Mutating a nanobody against an SMI1/KNR4 family protein

Target, an SMI1/KNR4 family protein from Enterobacterales: MGRIFFVDFYLSNNGGYFSNGAFFYRDKILSRTPDDYSLLEIEGFYFIEGESCFESEYLLSINEVLSRRVRYSQFIKDFAKEHIPFAVDAGDNDYWINTNTGEIKYIRRDLEDQVIEVAPTFYDFCINIEPGRRV

Starting nanobody: QVQLVESGGGLVQAGGSLRLSCAASGSLDYVILMGWYRQAPGKQRELVAAIFLKSIIYYADSVKGRFTLSRDNAKNTVYLQMNSLKPEDTAVYYCNVNAGGSYWGQGTQVTVSS

In silico complex, binder last:
Amino acid sequence: MGRIFFVDFYLSNNGGYFSNGAFFYRDKILSRTPDDYSLLEIEGFYFIEGESCFESEYLLSINEVLSRRVRYSQFIKDFAKEHIPFAVDAGDNDYWINTNTGEIKYIRRDLEDQVIEVAPTFYDFCINIEPGRRV
Amino acid sequence: QVQLVESGGGLVQAGGSLRLSCAASGSLDYVILMGWYRQAPGKQRELVAAIFLKSIIYYADSVKGRFTLSRDNAKNTVYLQMNSLKPEDTAVYYCNVNAGGSYWGQGTQVTVSS
Repeated sequence: MGRIFFVDFYLSNNGGYFSNGAFFYRDKILSRTPDDYSLLEIEGFYFIEGESCFESEYLLSINEVLSRRVRYSQFIKDFAKEHIPFAVDAGDNDYWINTNTGEIKYIRRDLEDQVIEVAPTFYDFCINIEPGRRV
Repeated sequence: QVQLVESGGGLVQAGGSLRLSCAASGSLDYVILMGWYRQAPGKQRELVAAIFLKSIIYYADSVKGRFTLSRDNAKNTVYLQMNSLKPEDTAVYYCNVNAGGSYWGQGTQVTVSS
């Protein structure tokens, strides 16, 4: 369900911004004790090149992000063999999907060797996104 | 750099078959998708079939059951087997590879006569 849903999502919604922000409660998706990553934000989804669709001035294609992220980190270069970046927060931290399992991960740009588990599937990730500011 | 070599297009009678191939050469790292788009005169380019995330195959509704996408990983080649062709399948078919960049073939004409 996770990987197929990811493809269907992108065919319907190829990238885009949350104009008023978005967030989710990671600790509730994973049913775990709160930690420093319990409440995360999303700015938008990277797009896949290939169709004539509207493009964001702020967001890059998945290919461009991959090119930039793998250039400067051997950890990310290896990680990207099994994951692609699909979304970003306002701090330029990326959300990744495992291409084999569909699991969703989060990596801060300043701590690239620390992989944070976010959701078991893209579906679980998407249905828990709340629009707007955190309260 | 990635180069794409397309082959297999042409003229065929309705109900016939064609097989398109797209051989990718060069370094193919970080493959997001490999597949085929098509563009008929006066229409927007549309995705016909693609392999996403190494193994998830998408088909447009208009071609499901008639077209089969396959890949030879050893040759980095994707094939589009097009059966039961209809005049509305007439278009230029473009191979596309998203792998650290977006790469396009030059297109191959498929014409289905009634």

In the starting model, the binder's CDR2 loop lies along the target helix bearing Arg3, Val7 and Leu11. CDR1 meets target Ile62, Val70, Ala80 and Ile84, while CDR3 and the framework reach target Glu49, Gly50 and Asn63. All structures and outcomes here are computed, and none has been measured.

Numbering runs sequentially along each chain, without an antibody scheme. Each round mutates the reference, meaning the best binder design so far.

1. Q: Binder Phe52, in CDR2, rests against target Val7 and Leu11. What does F52K do? A: The variant is predicted to bind worse, so Phe52 stays. It cannot be placed reliably on the target, probably because a charged lysine suits these hydrophobic neighbours poorly.

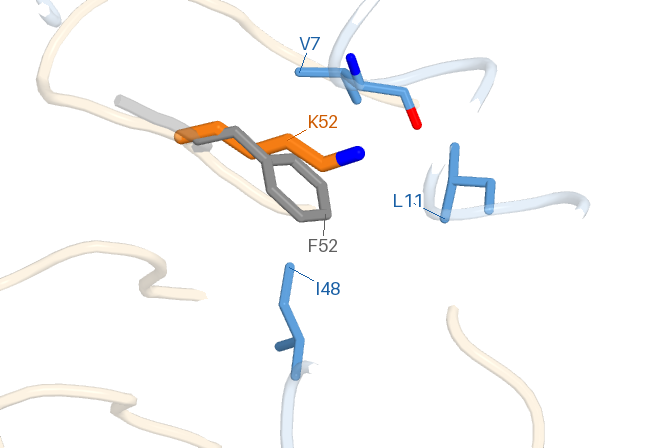
F52K overlaid on the reference pose near target Val7, Leu11 and Ile48, with the old side chain gray, the new one orange and target residues blue. Dashes in these pictures mark polar contacts in a single prediction; the description keeps to bonds found in a majority of the models.

2. Q: Binder Leu53, also in CDR2, touches target Arg3 and Phe6. How does L53Q fare? A: The mutation is predicted to be deleterious and is dropped. No dependable binding geometry emerges. A polar amide is presumably a poor substitute for leucine beside an aromatic ring.

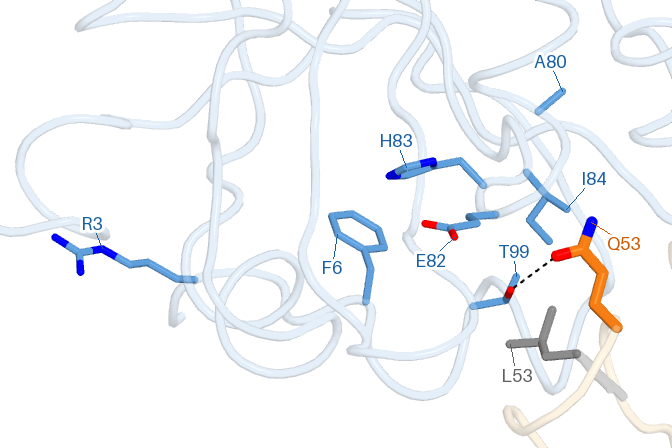
L53Q with target Arg3, Phe6, Ile84 and Thr99.

3. Q: Binder Ser102, in CDR3, lies against target Glu49 and hydrogen-bonds to it through its own backbone. What follows from S102N? A: The modelled interface improves, and this becomes the reference. Asn102 keeps the contact without the hydrogen bond. Binder Lys54 gains a hydrogen bond to target Thr99, while binder Tyr37 leaves target Gly50. The local contacts do not explain the gain.

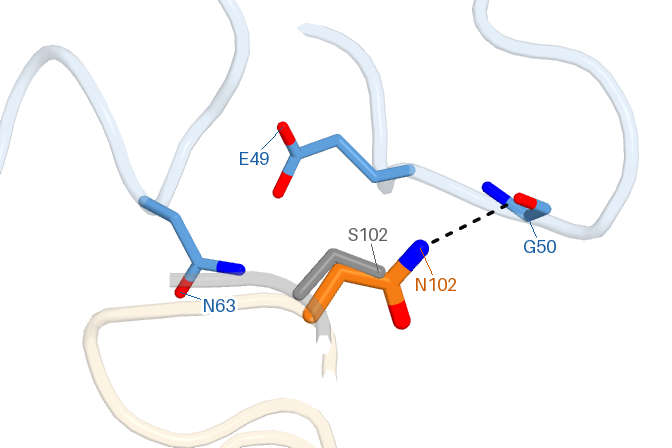
S102N with target Glu49, Gly50 and Asn63.

4. Q: Binder Ala99, in CDR3, grazes target Asn63. What is the effect of A99V? A: Predicted affinity is far lower, and Ala99 stays. The variant has no trustworthy placement. One possibility is that a branched side chain crowds this position or distorts the loop.

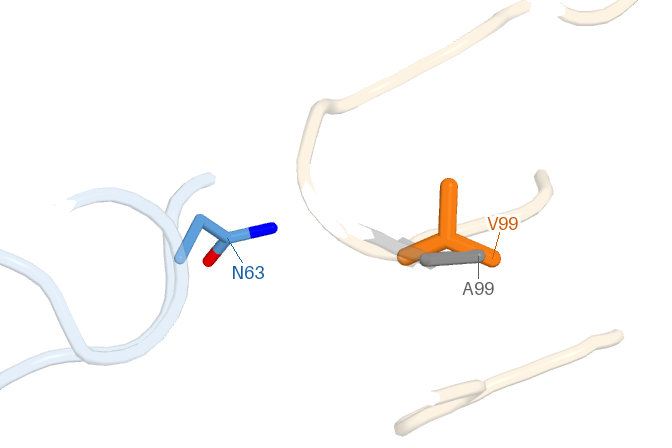
A99V beside target Asn63.

5. Q: The backbone of binder Gly100, in CDR3, hydrogen-bonds to target Asn63. What does G100L do? A: It gives a better predicted binder, which becomes the reference. Leu100 lies against target Leu66 and Val70, and binder Ile32 gains contact with target Asn63 and Leu66. Covering this hydrophobic helix face seems to outweigh losing the backbone hydrogen bonds from binder positions 100 and 101 to target Asn63.

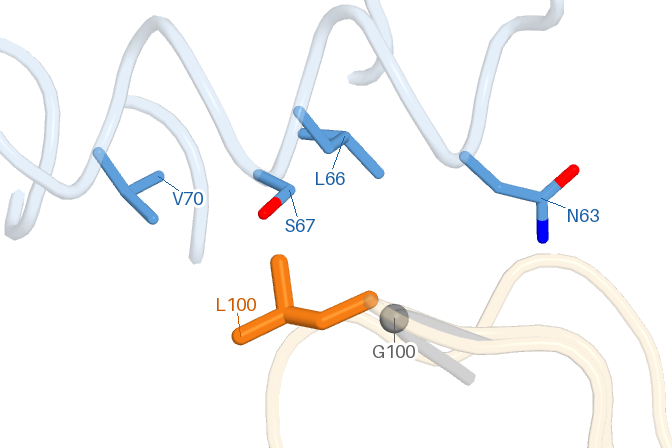
G100L with target Asn63, Leu66, Ser67 and Val70.

6. Q: Binder Tyr58, in CDR2, leans on target Leu11. How does Y58W compare? A: The mutation is predicted to be neutral and is not kept. Trp58 meets the same leucine, while binder Leu53 loses touch with target Val7. The larger ring apparently finds nothing more to use.

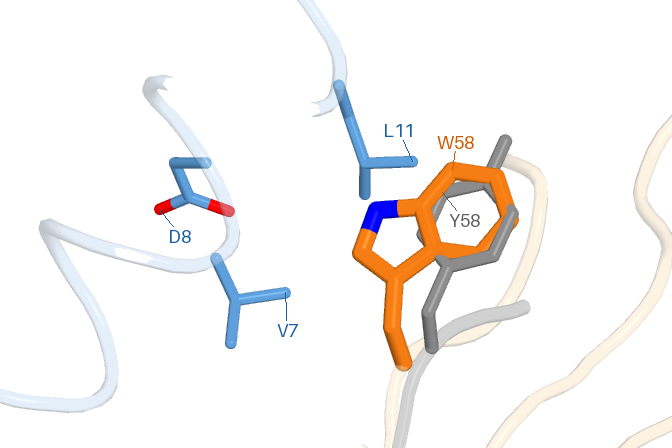
Y58W with target Val7, Asp8 and Leu11.

7. Q: Binder Phe52 touches target Val7 and Leu11, and binder Asn102 touches target Glu49. Binder Leu53 sits among target Arg3, Phe6, Val7 and Ile84, its backbone hydrogen-bonded to that arginine. What do F52D, L53V and N102G do together? A: The variant is predicted to bind far worse and is discarded. Its position on the target is uncertain. Charge at binder position 52 is a plausible cause, as in round 1, but the mutations cannot be separated.

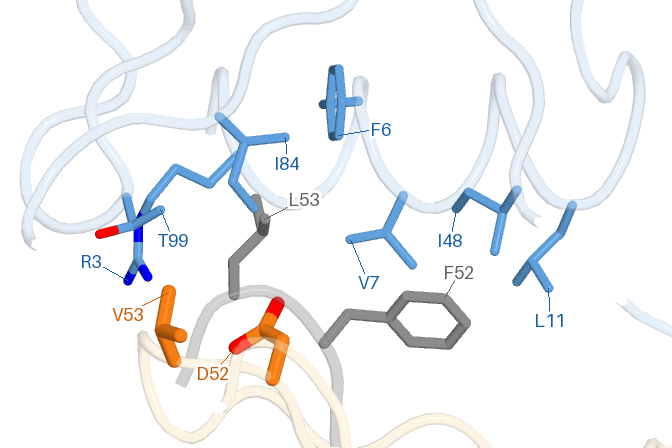
L53V and F52D overlaid on the reference pose near target Arg3, Phe6, Val7 and Leu11.

8. Q: Binder Ile56, in CDR2, contacts target Arg3, Ile4 and Val7. What comes of I56V? A: Predicted affinity is about the same, so the reference stands. Val56 reaches the same partners, although binder Leu53 loses target Val7. Isoleucine's extra carbon appears dispensable.

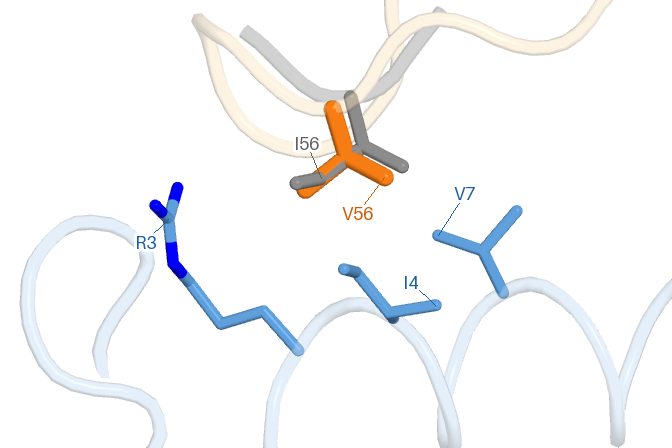
I56V with target Arg3, Ile4 and Val7.

9. Q: Binder Phe52 and Ile56 together cover target Arg3, Ile4, Val7 and Leu11, while binder Leu100 covers target Leu66 and Val70. How do F52W, I56L and L100G fare? A: The modelled interface deteriorates sharply, and none is kept. Trp52 adds target Tyr10 and Ile48, Leu56 loses target Val7, and the CDR3 backbone bonds to target Asn63 return. Binder Tyr30 parts from target Lys77 and Lys81. Undoing round 5 probably contributes, though the CDR2 mutations may too.

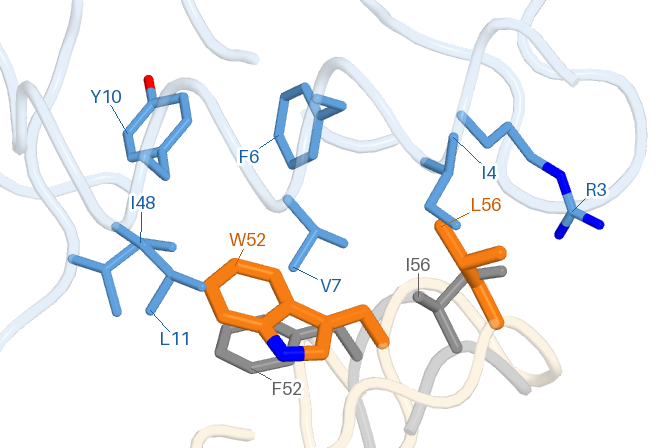
F52W and I56L with target Arg3, Ile4, Val7, Tyr10, Leu11 and Ile48.

10. Q: Binder Leu33, in CDR1, brushes target Ile48. Binder Leu100 meets target Leu66 and Val70, and binder Asn102 meets target Glu49. What do L33M, L100S and N102Y yield? A: A poorer predicted binder, so the reference holds. Met33 makes no lasting contact, and Ser100 only skims the target helix. Tyr102 touches target Glu49 and Gly50, hydrogen-bonding to the latter's backbone. The lost leucine contacts may outweigh this addition.

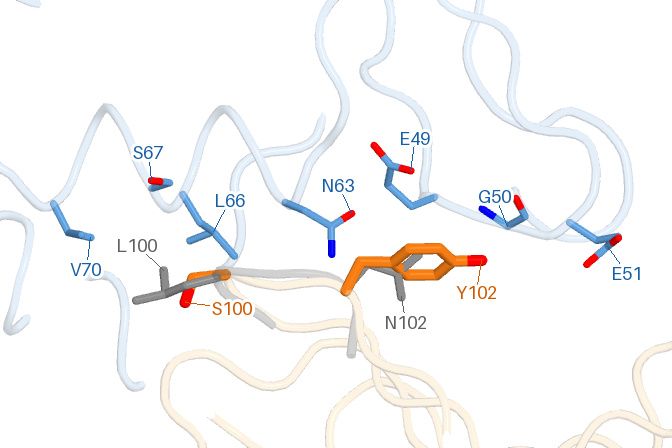
N102Y and L100S with target Glu49, Gly50, Asn63, Leu66 and Val70.

11. Q: Binder Leu53 contacts target Arg3, Phe6, Val7 and Ile84, with a backbone hydrogen bond to the arginine. What does L53F do? A: It is predicted to be neutral, and Leu53 stays. Phe53 trades target Val7 for Thr99 and loses the hydrogen bond. Binder Lys54 sheds some contacts, while the framework gains others at target Gly50 and Glu51. Alongside round 2, this suggests that hydrophobicity matters more here than exact shape.

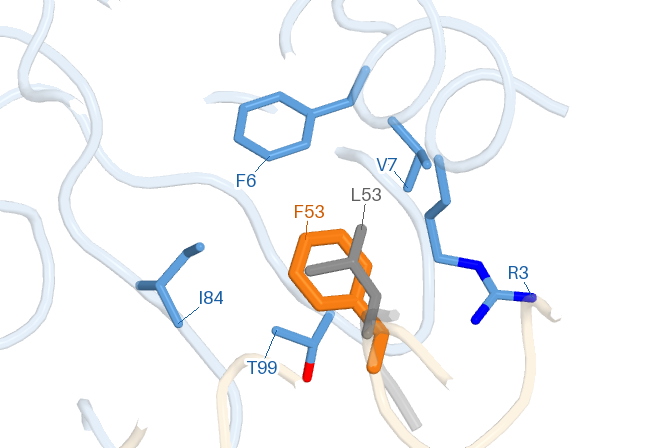
L53F with target Arg3, Phe6, Val7, Ile84 and Thr99.

12. Q: Binder Phe52 touches target Val7 and shares target Leu11 with binder Tyr58, while binder Asn102 adjoins target Glu49. What follows from F52L, Y58I and N102E? A: Predicted affinity is lower, and the set is dropped. Leu52 only brushes target Val7 and Ile48, and Ile58 retains target Leu11. Glu102 puts a negative charge near target Glu49, whose backbone loses its hydrogen bond to binder Asn98. Repulsion is a likely contributor, though it is not tested alone.

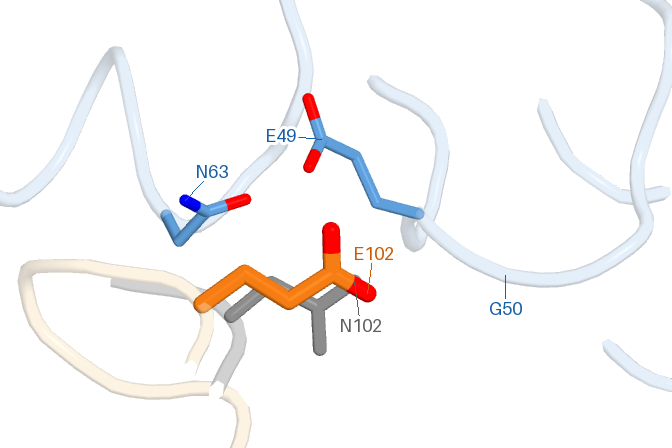
N102E with target Glu49, Gly50 and Asn63.

13. Q: Binder Lys54, in CDR2, forms a salt bridge with target Glu82 and hydrogen-bonds to target Thr99 and the Lys81 backbone. How does K54F fare? A: It is predicted to be strongly deleterious, so Lys54 stays. Phe54 lies against target Arg3, Ile97, Thr99, Asn100 and Gly102, and binder Leu53 loses its backbone bond to target Arg3. The ring's contacts apparently cannot replace lysine's charge pairing and hydrogen bonds.

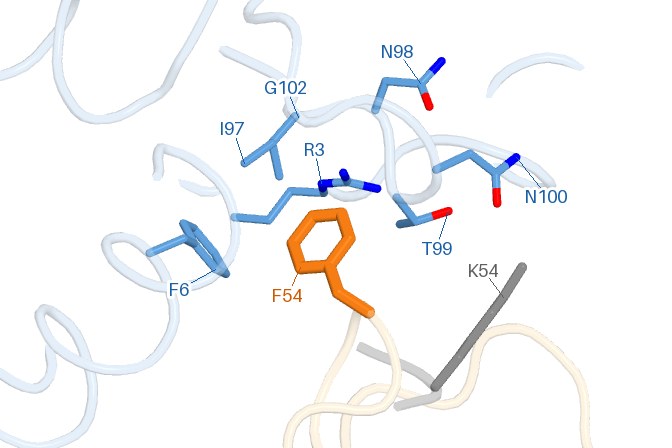
K54F, with the reference overlaid on the variant's pose, near target Arg3, Ile97, Thr99, Asn100 and Gly102.

14. Q: Binder Phe52 contacts target Val7 and Leu11, and binder Ile56 contacts target Arg3, Ile4 and Val7. The backbone of binder Ala99 hydrogen-bonds to target Asn63. What do F52L, I56V and A99S do? A: The variant is predicted to bind better and becomes the reference. Leu52 and Val56 keep their predecessors' partners, while Ser99 only grazes target Asn63. In the framework, binder Tyr37 and Arg45 gain contacts with target Gly50, and binder Leu47 reaches target Leu11. Smaller CDR2 side chains may let the framework settle closer, but I56V alone is predicted to be neutral, and no single mutation can be credited.

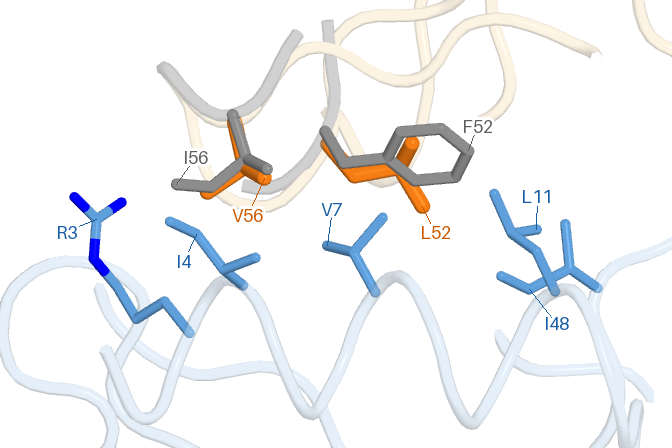
I56V and F52L with target Arg3, Ile4, Val7, Leu11 and Ile48.

15. Q: Binder Val56 nestles against target Arg3, Ile4 and Val7. What is the effect of V56Y? A: The modelled interface deteriorates, and Val56 stays. Tyr56 gains a hydrogen bond to target Asp8 but leaves target Arg3. Binder Leu47 and Leu53 lose target Leu11 and Ile97, respectively. The bulky ring may shift the binder enough to loosen these contacts.

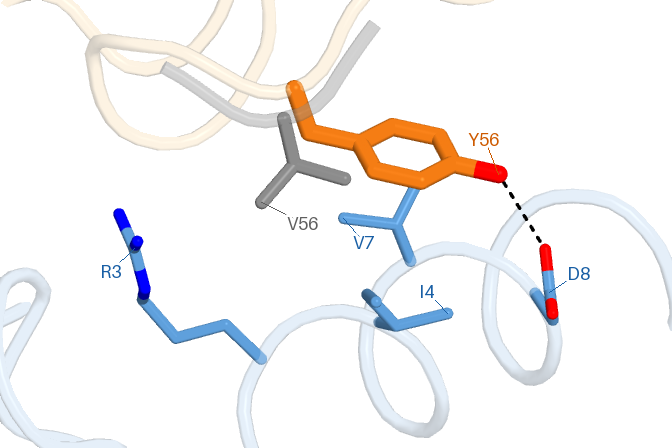
V56Y with target Arg3, Ile4, Val7 and Asp8.

16. Q: Binder Asn98, in CDR3, touches target Asn63 and hydrogen-bonds to the target Glu49 backbone. What comes of N98T? A: The variant is a poorer predicted binder and is set aside. Thr98 still touches target Asn63, but neither it nor binder Asn102 now bonds to target Glu49. Threonine is probably too short to stand in for the amide.

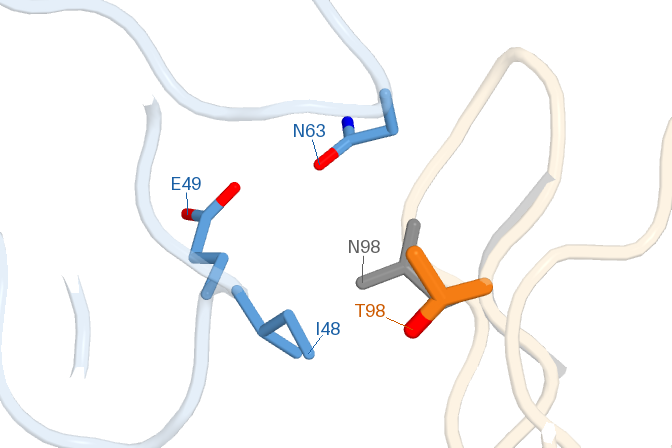
N98T with target Ile48, Glu49 and Asn63.

17. Q: Binder Tyr58 meets target Leu11, binder Leu100 covers target Leu66, Ser67 and Val70, and binder Gly101 skims target Asn63. How do Y58F, L100Y and G101K fare? A: Predicted affinity is much lower, leaving the reference unchanged. Phe58 keeps its partner, Tyr100 loses target Val70, and Lys101 finds no stable partner. Hydrogen bonds form to target Asn63, while others to target Glu49 and Glu51 disappear. A poorer CDR3 fit is plausible, but the responsible mutation is unknown.

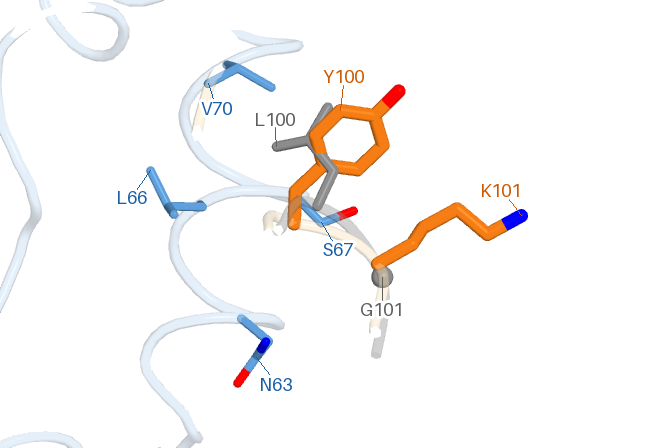
L100Y and G101K with target Asn63, Leu66, Ser67 and Val70.

18. Q: Binder Leu53 contacts target Arg3, Phe6, Val7, Ile97 and Thr99. Binder Asn98 bridges target Glu49 and Asn63, and binder Leu100 rests on target Leu66, Ser67 and Val70. What do L53N, N98S and L100W do? A: The variant is predicted to bind far worse and is not kept. No reliable complex emerges, so contacts cannot explain the result. Rounds 2 and 16 suggest that a polar residue at binder position 53 and a shorter one at 98 both contribute.

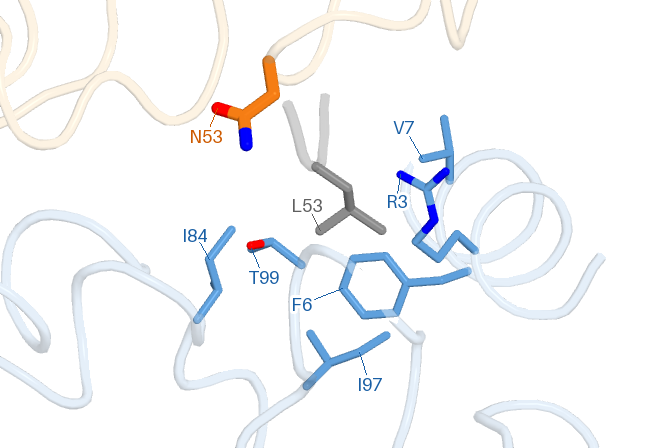
L53N overlaid on the reference pose near target Arg3, Phe6, Val7, Ile97 and Thr99.

The best design is the reference from round 14, carrying F52L, I56V, A99S, G100L and S102N. It is a far better predicted binder than the start, and its interface is modelled with confidence.

Final nanobody: QVQLVESGGGLVQAGGSLRLSCAASGSLDYVILMGWYRQAPGKQRELVAAILLKSVIYYADSVKGRFTLSRDNAKNTVYLQMNSLKPEDTAVYYCNVNSLGNYWGQGTQVTVSS

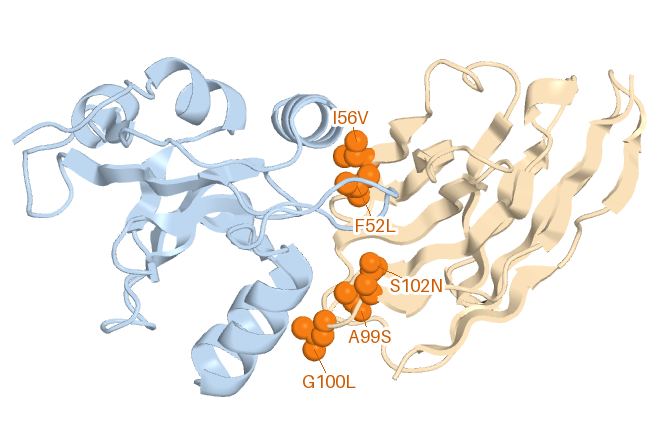
The whole final complex, with the target pale blue, the binder pale orange and side chains that differ from the start as orange spheres.

Against this target, the predictions favor hydrophobic side chains on the helix faces, with polar links alongside. The target helix from Arg3 to Leu11 takes leucine or phenylalanine at binder positions 52 and 53, valine or isoleucine at 56, and tyrosine or tryptophan at 58. Target Leu66 and Val70 are best served, among the residues tried, by leucine at binder position 100.

The favored polar links come from binder Lys54, paired with target Glu82, and from binder Asn98 and Asn102, bonded to the target Glu49 backbone. Binder Tyr30 and Ile32 also carry the modelled interface, as does the framework along target Gly50 to Ser52, but their preferences are untested.

The predictions argue against charge at binder position 52, a polar amide at 53, an aromatic ring at 54 or 56, a shorter side chain at 98, and valine at 99. Evidence against an acid at 102 or a large ring at 100 is weaker, since it comes only from combined mutations. They also favor judging the interface as a whole, because a new contact can come at the cost of existing ones.